The starting design is a 70-residue minibinder that lays two helices against its target, a response regulator receiver domain protein from Bacteriovoracales.

Starting design: MSPKNVVLMTLIRKGQTMEAIRRNAKAIAKAKTKGDVAQIVRDILEAEGVPQDEVNENVEKAKKLFDESQ

Target: MNILVVDDEKMITDALQLILKNSNNKDKITVSTNGEDAFRRMKETTYDIVVIDINMPEINGLTLVKKIRNEINYTPEILMISGNFTPENVQIASDFNIQYTLAKPFNAQKFLEKIETVKKHLSKVKRAS

A model of the two together, with the target as the first chain:
Amino acid sequence: MNILVVDDEKMITDALQLILKNSNNKDKITVSTNGEDAFRRMKETTYDIVVIDINMPEINGLTLVKKIRNEINYTPEILMISGNFTPENVQIASDFNIQYTLAKPFNAQKFLEKIETVKKHLSKVKRAS
Amino acid sequence: MSPKNVVLMTLIRKGQTMEAIRRNAKAIAKAKTKGDVAQIVRDILEAEGVPQDEVNENVEKAKKLFDESQ
Repeated sequence: MNILVVDDEKMITDALQLILKNSNNKDKITVSTNGEDAFRRMKETTYDIVVIDINMPEINGLTLVKKIRNEINYTPEILMISGNFTPENVQIASDFNIQYTLAKPFNAQKFLEKIETVKKHLSKVKRAS
Repeated sequence: MSPKNVVLMTLIRKGQTMEAIRRNAKAIAKAKTKGDVAQIVRDILEAEGVPQDEVNENVEKAKKLFDESQ
């Protein structure tokens, strides 16, 4: 699968990339440290899964999610990461058809469990098509 | 590669949260001397119960990366 990881902290994108590569070396993992770069990459390449930390200090990850759903011509599964899932943030995620969330704090095992859940869904959808 | 990356795989294997890994990496990145880098890396790995031979190897790698980043 083709996976994009978006987090403004390079150490976090490095860690998540290592976790994903060690889990399945056939996956193509791309990282981005800002929303504008992530959006540009999504226009240039089709991604199956996009992981977005919405707590990025200079770019609201919810704004990026809105742009993706309004302007990108395909529909990746989005895993939304946050330290604070308020009723408002949950409603926005629902409005933009985001079914997968992961609360901070988390470790590699928790992250991989969520990724595997998303992959299983994508595999079922592709076979049913 | 910077000194903060030296601990990454080990901390992932030890099951630290991403927030704990972030804090450890920031501590290493804030170090202003090679001696401070060495001590911080040693403290982090020893707290996780890493064998001393492996600690020493990673400390030396971090010191080398610090020198290369100057």

All structures and binding effects here are computed predictions, not experimental results.

On binder helix 1, K4, L8, M9 and I12 cover a largely hydrophobic strip formed by target M11, A15, L18 and I19, while N5 hydrogen-bonds to target D14. In the following loop, binder T17 rests on target P105 and F106. On helix 2, binder M18 nestles among target L16, I19, F106 and N107, sharing a backbone hydrogen bond with F106. Binder R22 and K26 form salt bridges with target E9, and binder A25 touches target M11. Swaps always refer to binder residues, and the incumbent is the best design so far.

## Variant 1

N5I + L8I + M9R + K26Q leaves predicted binding about unchanged, so the starting design stays. The hydrogen bond to target D14 and one salt bridge to target E9 disappear, and I8 reaches only target A15. Binder R9 still lies against target L18, while Q26 finds target M11. The lost polar contacts may be worth little, or the swaps may offset one another.

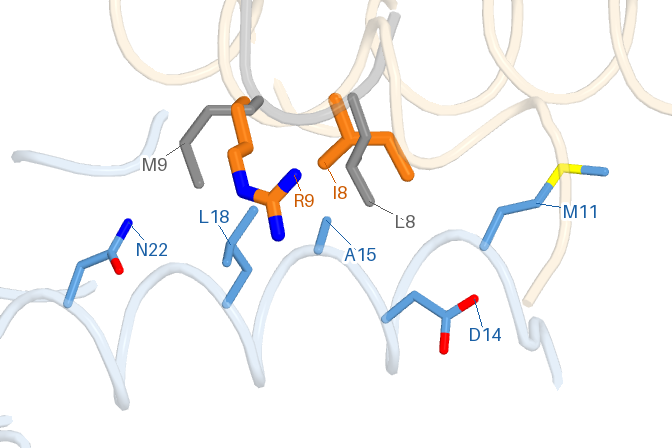
L8I and M9R near target M11, D14, A15 and L18, with old side chains gray, new ones orange and target residues blue. In every panel, a dashed line is a polar contact in that particular model; the text follows the consensus of the predictions, so the two can differ.

## Variant 2

M18R + A25M ranks far below the incumbent, with no reliable placement on the target. Arginine would bring a charge into the nonpolar patch of target L16, I19 and F106, a plausible penalty, though extra bulk beside target M11 could also matter.

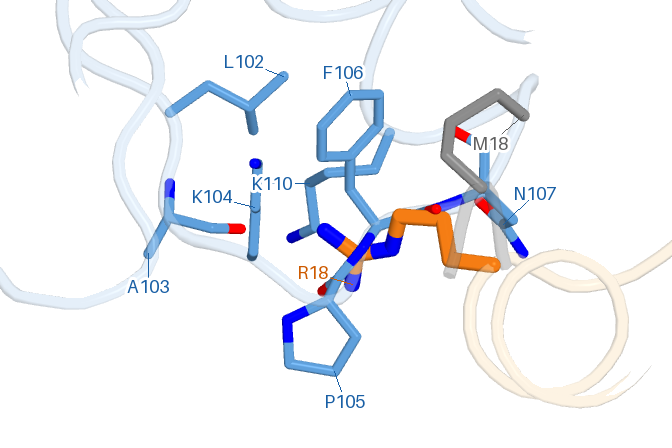
M18R, laid onto the earlier design's pose, near target K104, P105, F106 and N107.

## Variant 3

K4E + M18Y scores about level with the incumbent and is not kept. Y18 preserves the backbone bond to target F106, contacts target I12 and K104, and hydrogen-bonds to target D7 and D53. However, E4 sits near the like-charged target D14, and binder R22 loses its salt bridge to target E9. Gains and losses may cancel.

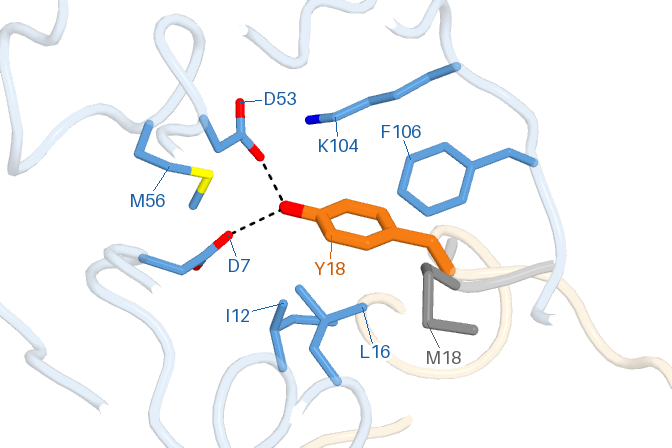
M18Y among target D7, I12, D53, K104 and F106.

## Variant 4

With L8F + M9L, predicted affinity falls sharply and the binder's position becomes uncertain. L8 normally fits between target M11, D14, A15 and L18, with binder M9 also on target L18. A rigid ring may be too large for that space, although neither swap is tested alone.

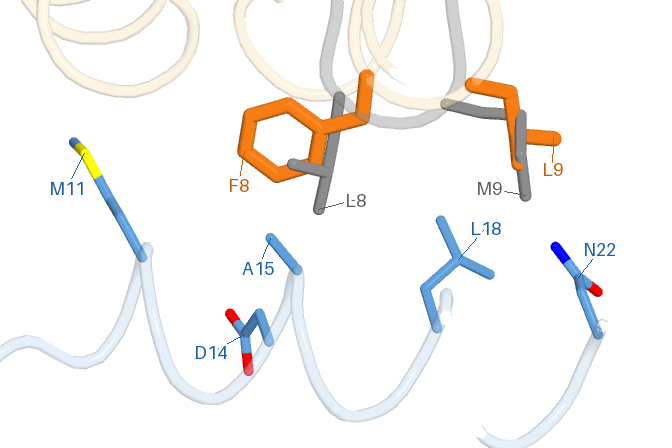
L8F and M9L beside target M11, D14, A15 and L18.

## Variant 5

L8F + R22F + A25E + K26I scores far below the incumbent, and no dependable binding mode emerges. Besides repeating the ring at position 8, it removes both positive partners of target E9 and adds an acid near target M11. Any of these could contribute.

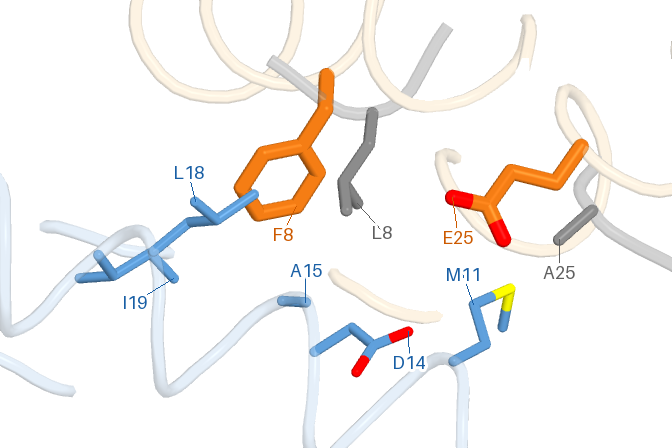
L8F and A25E with target M11, D14, A15 and L18.

## Variant 6

N5I + L8P + Q16E + R22K greatly reduces predicted binding and leaves no trustworthy contacts to read. Proline is the likeliest cause, since it disrupts helices and replaces a leucine central to the interface. K22 retains the charge that faced target E9, and Q16 only grazed target N107.

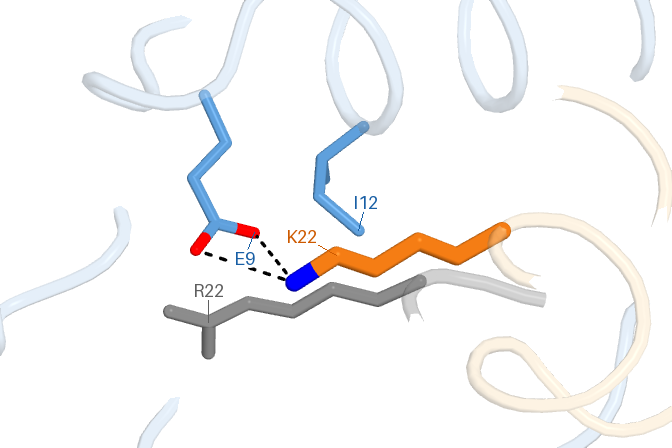
R22K beside target E9 and I12.

## Variant 7

M9Y + I12Y ranks much lower, without a convincing docked arrangement. In the incumbent, M9 leans on target L18 and binder I12 on target A15 and I19. Two large rings with polar tips may fit poorly where the helices meet so closely.

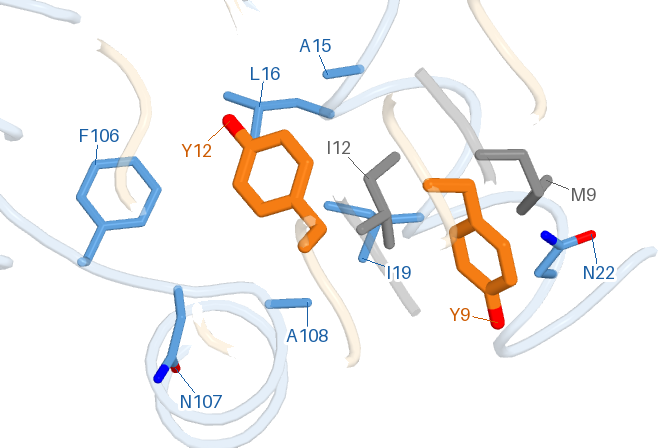
I12Y and M9Y near target A15, I19, N22 and F106.

## Variant 8

R22Y + A25W ranks far higher and becomes the incumbent. Y22 gives up the salt bridge but lies against target E9 and I12, while W25 offers target M11 a broader surface than alanine did. Elsewhere, binder K4 gains a salt bridge to target D14, despite nearing target K10, and binder M9 reaches target N22. Better nonpolar packing may explain the gain, but neither swap can be credited alone.

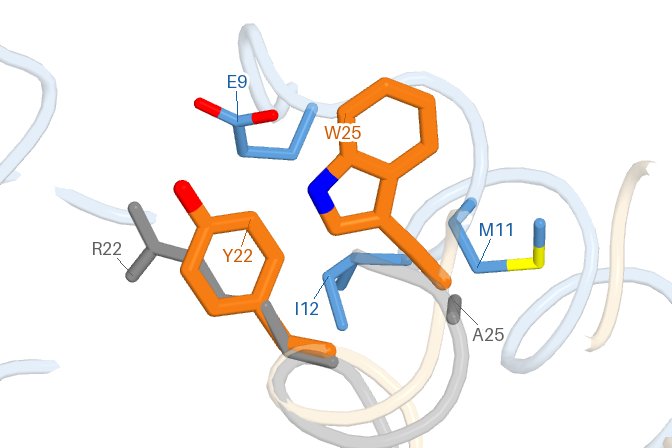
R22Y and A25W with target E9, M11 and I12.

## Variant 9

Predicted affinity rises with Q16M + Y22R, and both swaps carry forward. M16, like the glutamine, only brushes target N107. The restored R22 keeps contact with target I12 and recovers the salt bridge to target E9, though it approaches the positive target K104. Arginine can supply both packing and charge, so tyrosine seems unnecessary here.

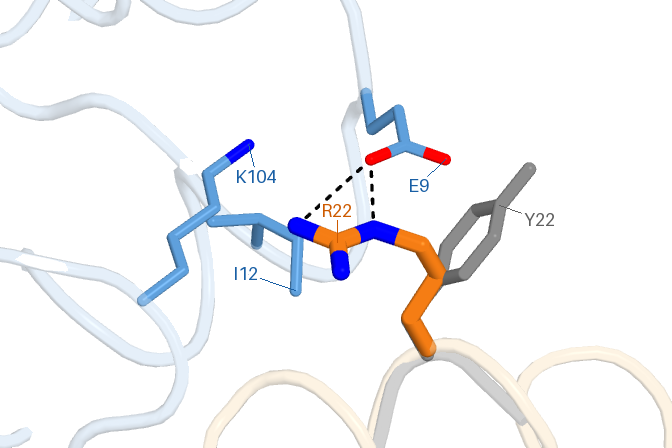
Y22R near target E9, I12 and K104.

## Variant 10

G15M + A29E scores far below the incumbent. M15 gains contact with target N107 and Q109, but E29 finds no steady partner, and binder L8, M18 and R22 lose target M11, L16 and I12 respectively. Replacing a loop glycine may distort the turn, adding peripheral contacts at the expense of central ones.

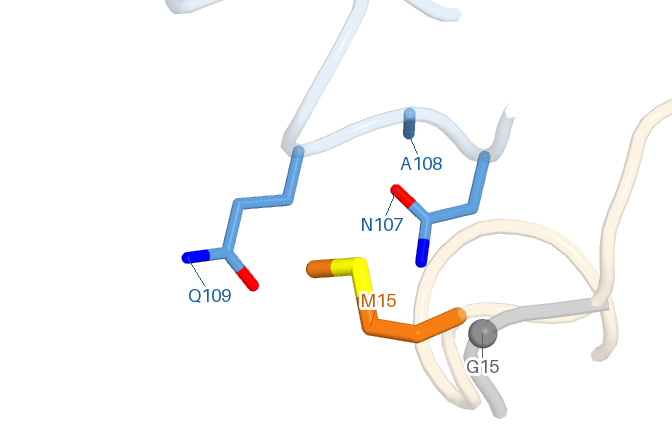
G15M beside target N107, A108 and Q109.

## Variant 11

Predicted binding is much reduced by M9Y + I12S. Y9 keeps target N22 but loses target L18, while S12 keeps target I19 but loses target A15. Binder R22 also leaves target I12. Small, polar serine probably covers the hydrophobic strip poorly, though the tyrosine may share the blame.

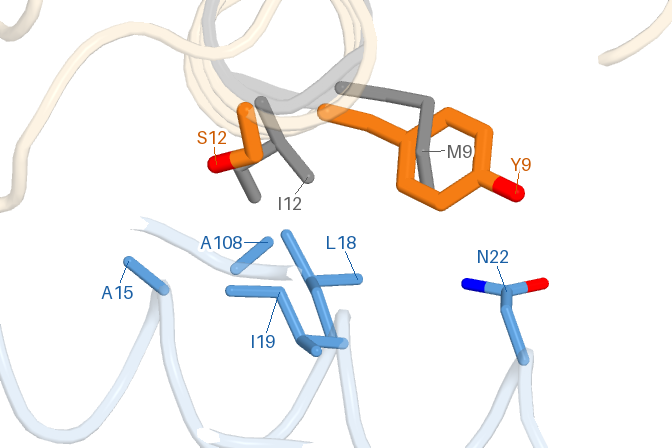
I12S and M9Y with target A15, L18, I19 and N22.

## Variant 12

L8I + I12F ranks far lower. F12 extends to target A108, but I8 trades target M11, D14 and A15 for L18, and binder M18 shifts off target I19. Since L8I was tolerated in the first variant, albeit among different swaps, the ring may be what pushes the interface out of register.

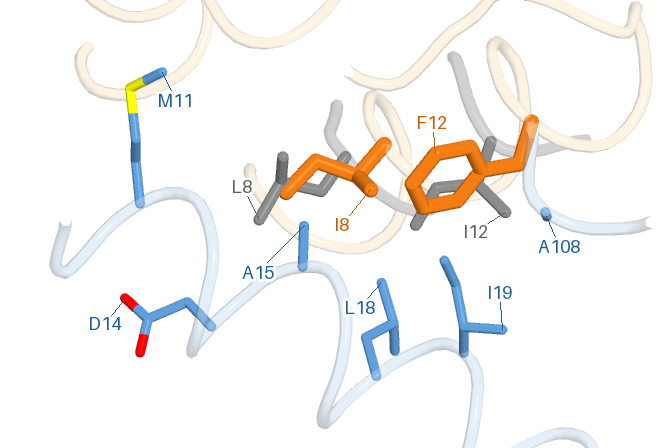
I12F and L8I near target A15, L18, I19 and A108.

## Variant 13

N5D + A20V + W25A + K32R scores above the incumbent and replaces it. D5 and A25 touch target L18 and M11 as their predecessors did, while V20 and R32 make no lasting target contact. Binder I21 gains target I12, and binder R22 loses its salt bridge to target E9. These contacts do not clearly explain the gain, but tryptophan is dispensable in this setting.

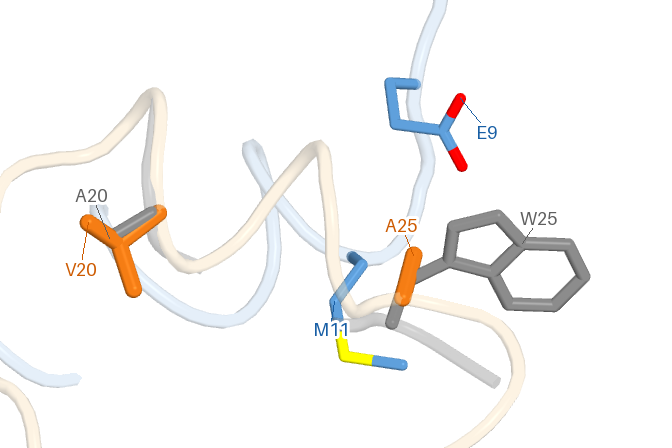
W25A and A20V, shown with target E9 and M11.

## Variant 14

R13L + R22L leaves predicted affinity about the same, and the incumbent stays. Binder position 13 skims target N22 either way. L22 still contacts target E9 and I12 but cannot make the incumbent's salt bridges to target D7 and D53. It also avoids repulsion from target K104, which may compensate.

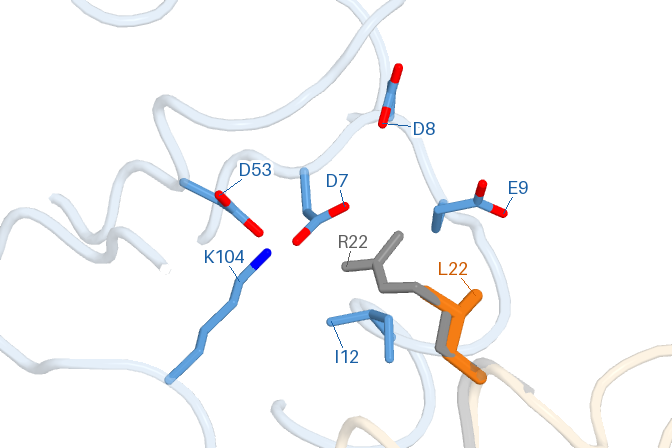
R22L among target D7, E9, I12, D53 and K104.

## Variant 15

D5N + T17S ranks alongside the incumbent and is not adopted. N5 touches target L18 just as aspartate does. S17, lacking threonine's methyl group, has only a faint hold on target P105 and F106. Neither that methyl nor the charge at position 5 appears decisive.

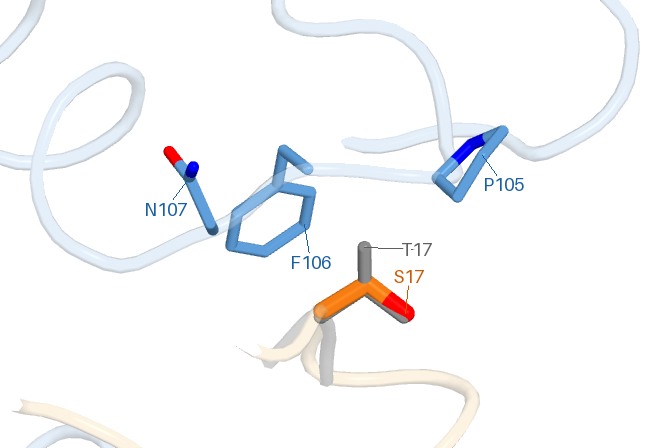
T17S beside target P105, F106 and N107.

## Variant 16

Predicted affinity falls steeply with M18I + E19Y + I21L + I28G, and the complex cannot be modelled with confidence. In the incumbent, M18 meets target L16, I19 and F106, I21 meets target I12 and A15, and I28 meets target M11. Binder E19 is peripheral. Reshaping this face while putting a flexible glycine into helix 2 probably undermines the fit.

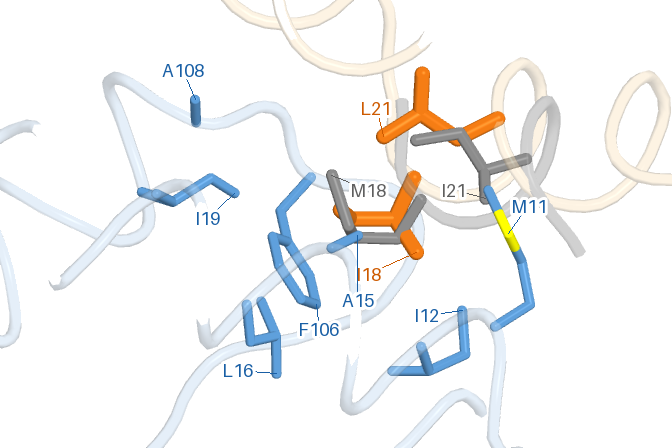
M18I and I21L near target I12, A15, L16, I19 and F106.

## Variant 17

D5I + G15L + E19D + I28K scores far lower, with no well-defined bound position. K28 puts a charge where isoleucine covered target M11, and L15 replaces the loop glycine near target N107. Both are plausible causes, but the swaps cannot be separated.

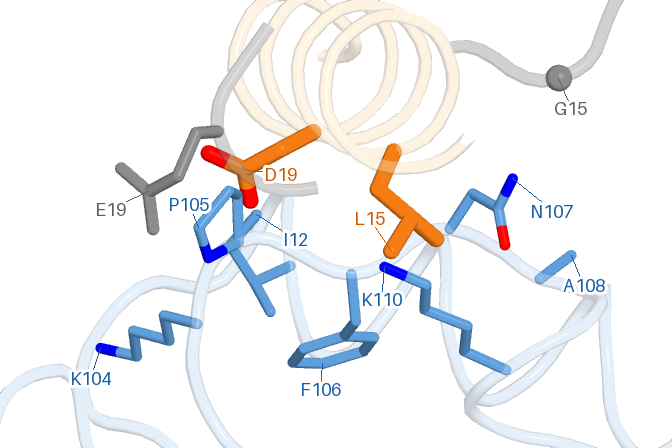
E19D and G15L, laid onto the earlier design's pose, near target K104, P105, F106 and N107.

## The final design and what the target favors

The best design is variant 13, which ranks far above the start. Its net swaps are N5D + Q16M + A20V + K32R, with positions 22 and 25 back at their original residues.

Final design: MSPKDVVLMTLIRKGMTMEVIRRNAKAIAKARTKGDVAQIVRDILEAEGVPQDEVNENVEKAKKLFDESQ

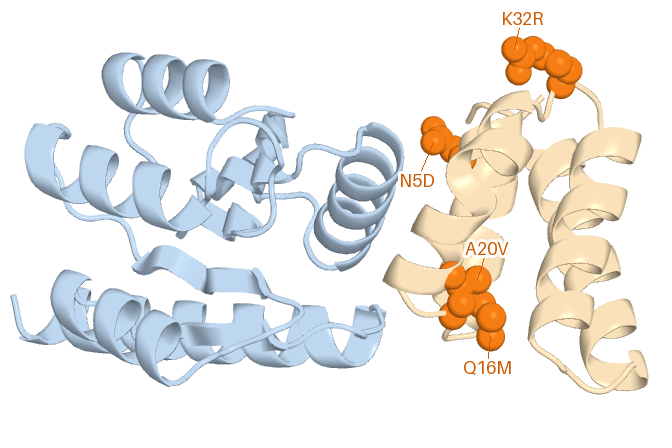
The final complex, with the target pale blue, the binder pale orange and side chains that differ from the start as orange spheres.

The surviving swaps lie at the edge of the interface or outside it, so they may help indirectly, through how the helices sit. At the center, the predictions favor medium-sized hydrophobic side chains: binder L8, M9 and I12 along target M11, A15, L18 and I19, and binder I21 and I28 over target I12 and M11. Binder position 18 suits an uncharged residue that packs against target F106 and keeps its backbone bond, either methionine or possibly tyrosine.

Binder position 22 appears to need a side chain that reaches target E9 and I12, with arginine and leucine both accommodated. Binder K4 and R22 pair with target acids, but individual salt bridges seem negotiable, as does size at position 25.

Although every swap comes in combination, the predictions argue against rings at binder positions 8 and 12, proline at 8, tyrosine at 9, serine at 12, charge at 18 or 28, glycine at 28, and bulky replacements for G15.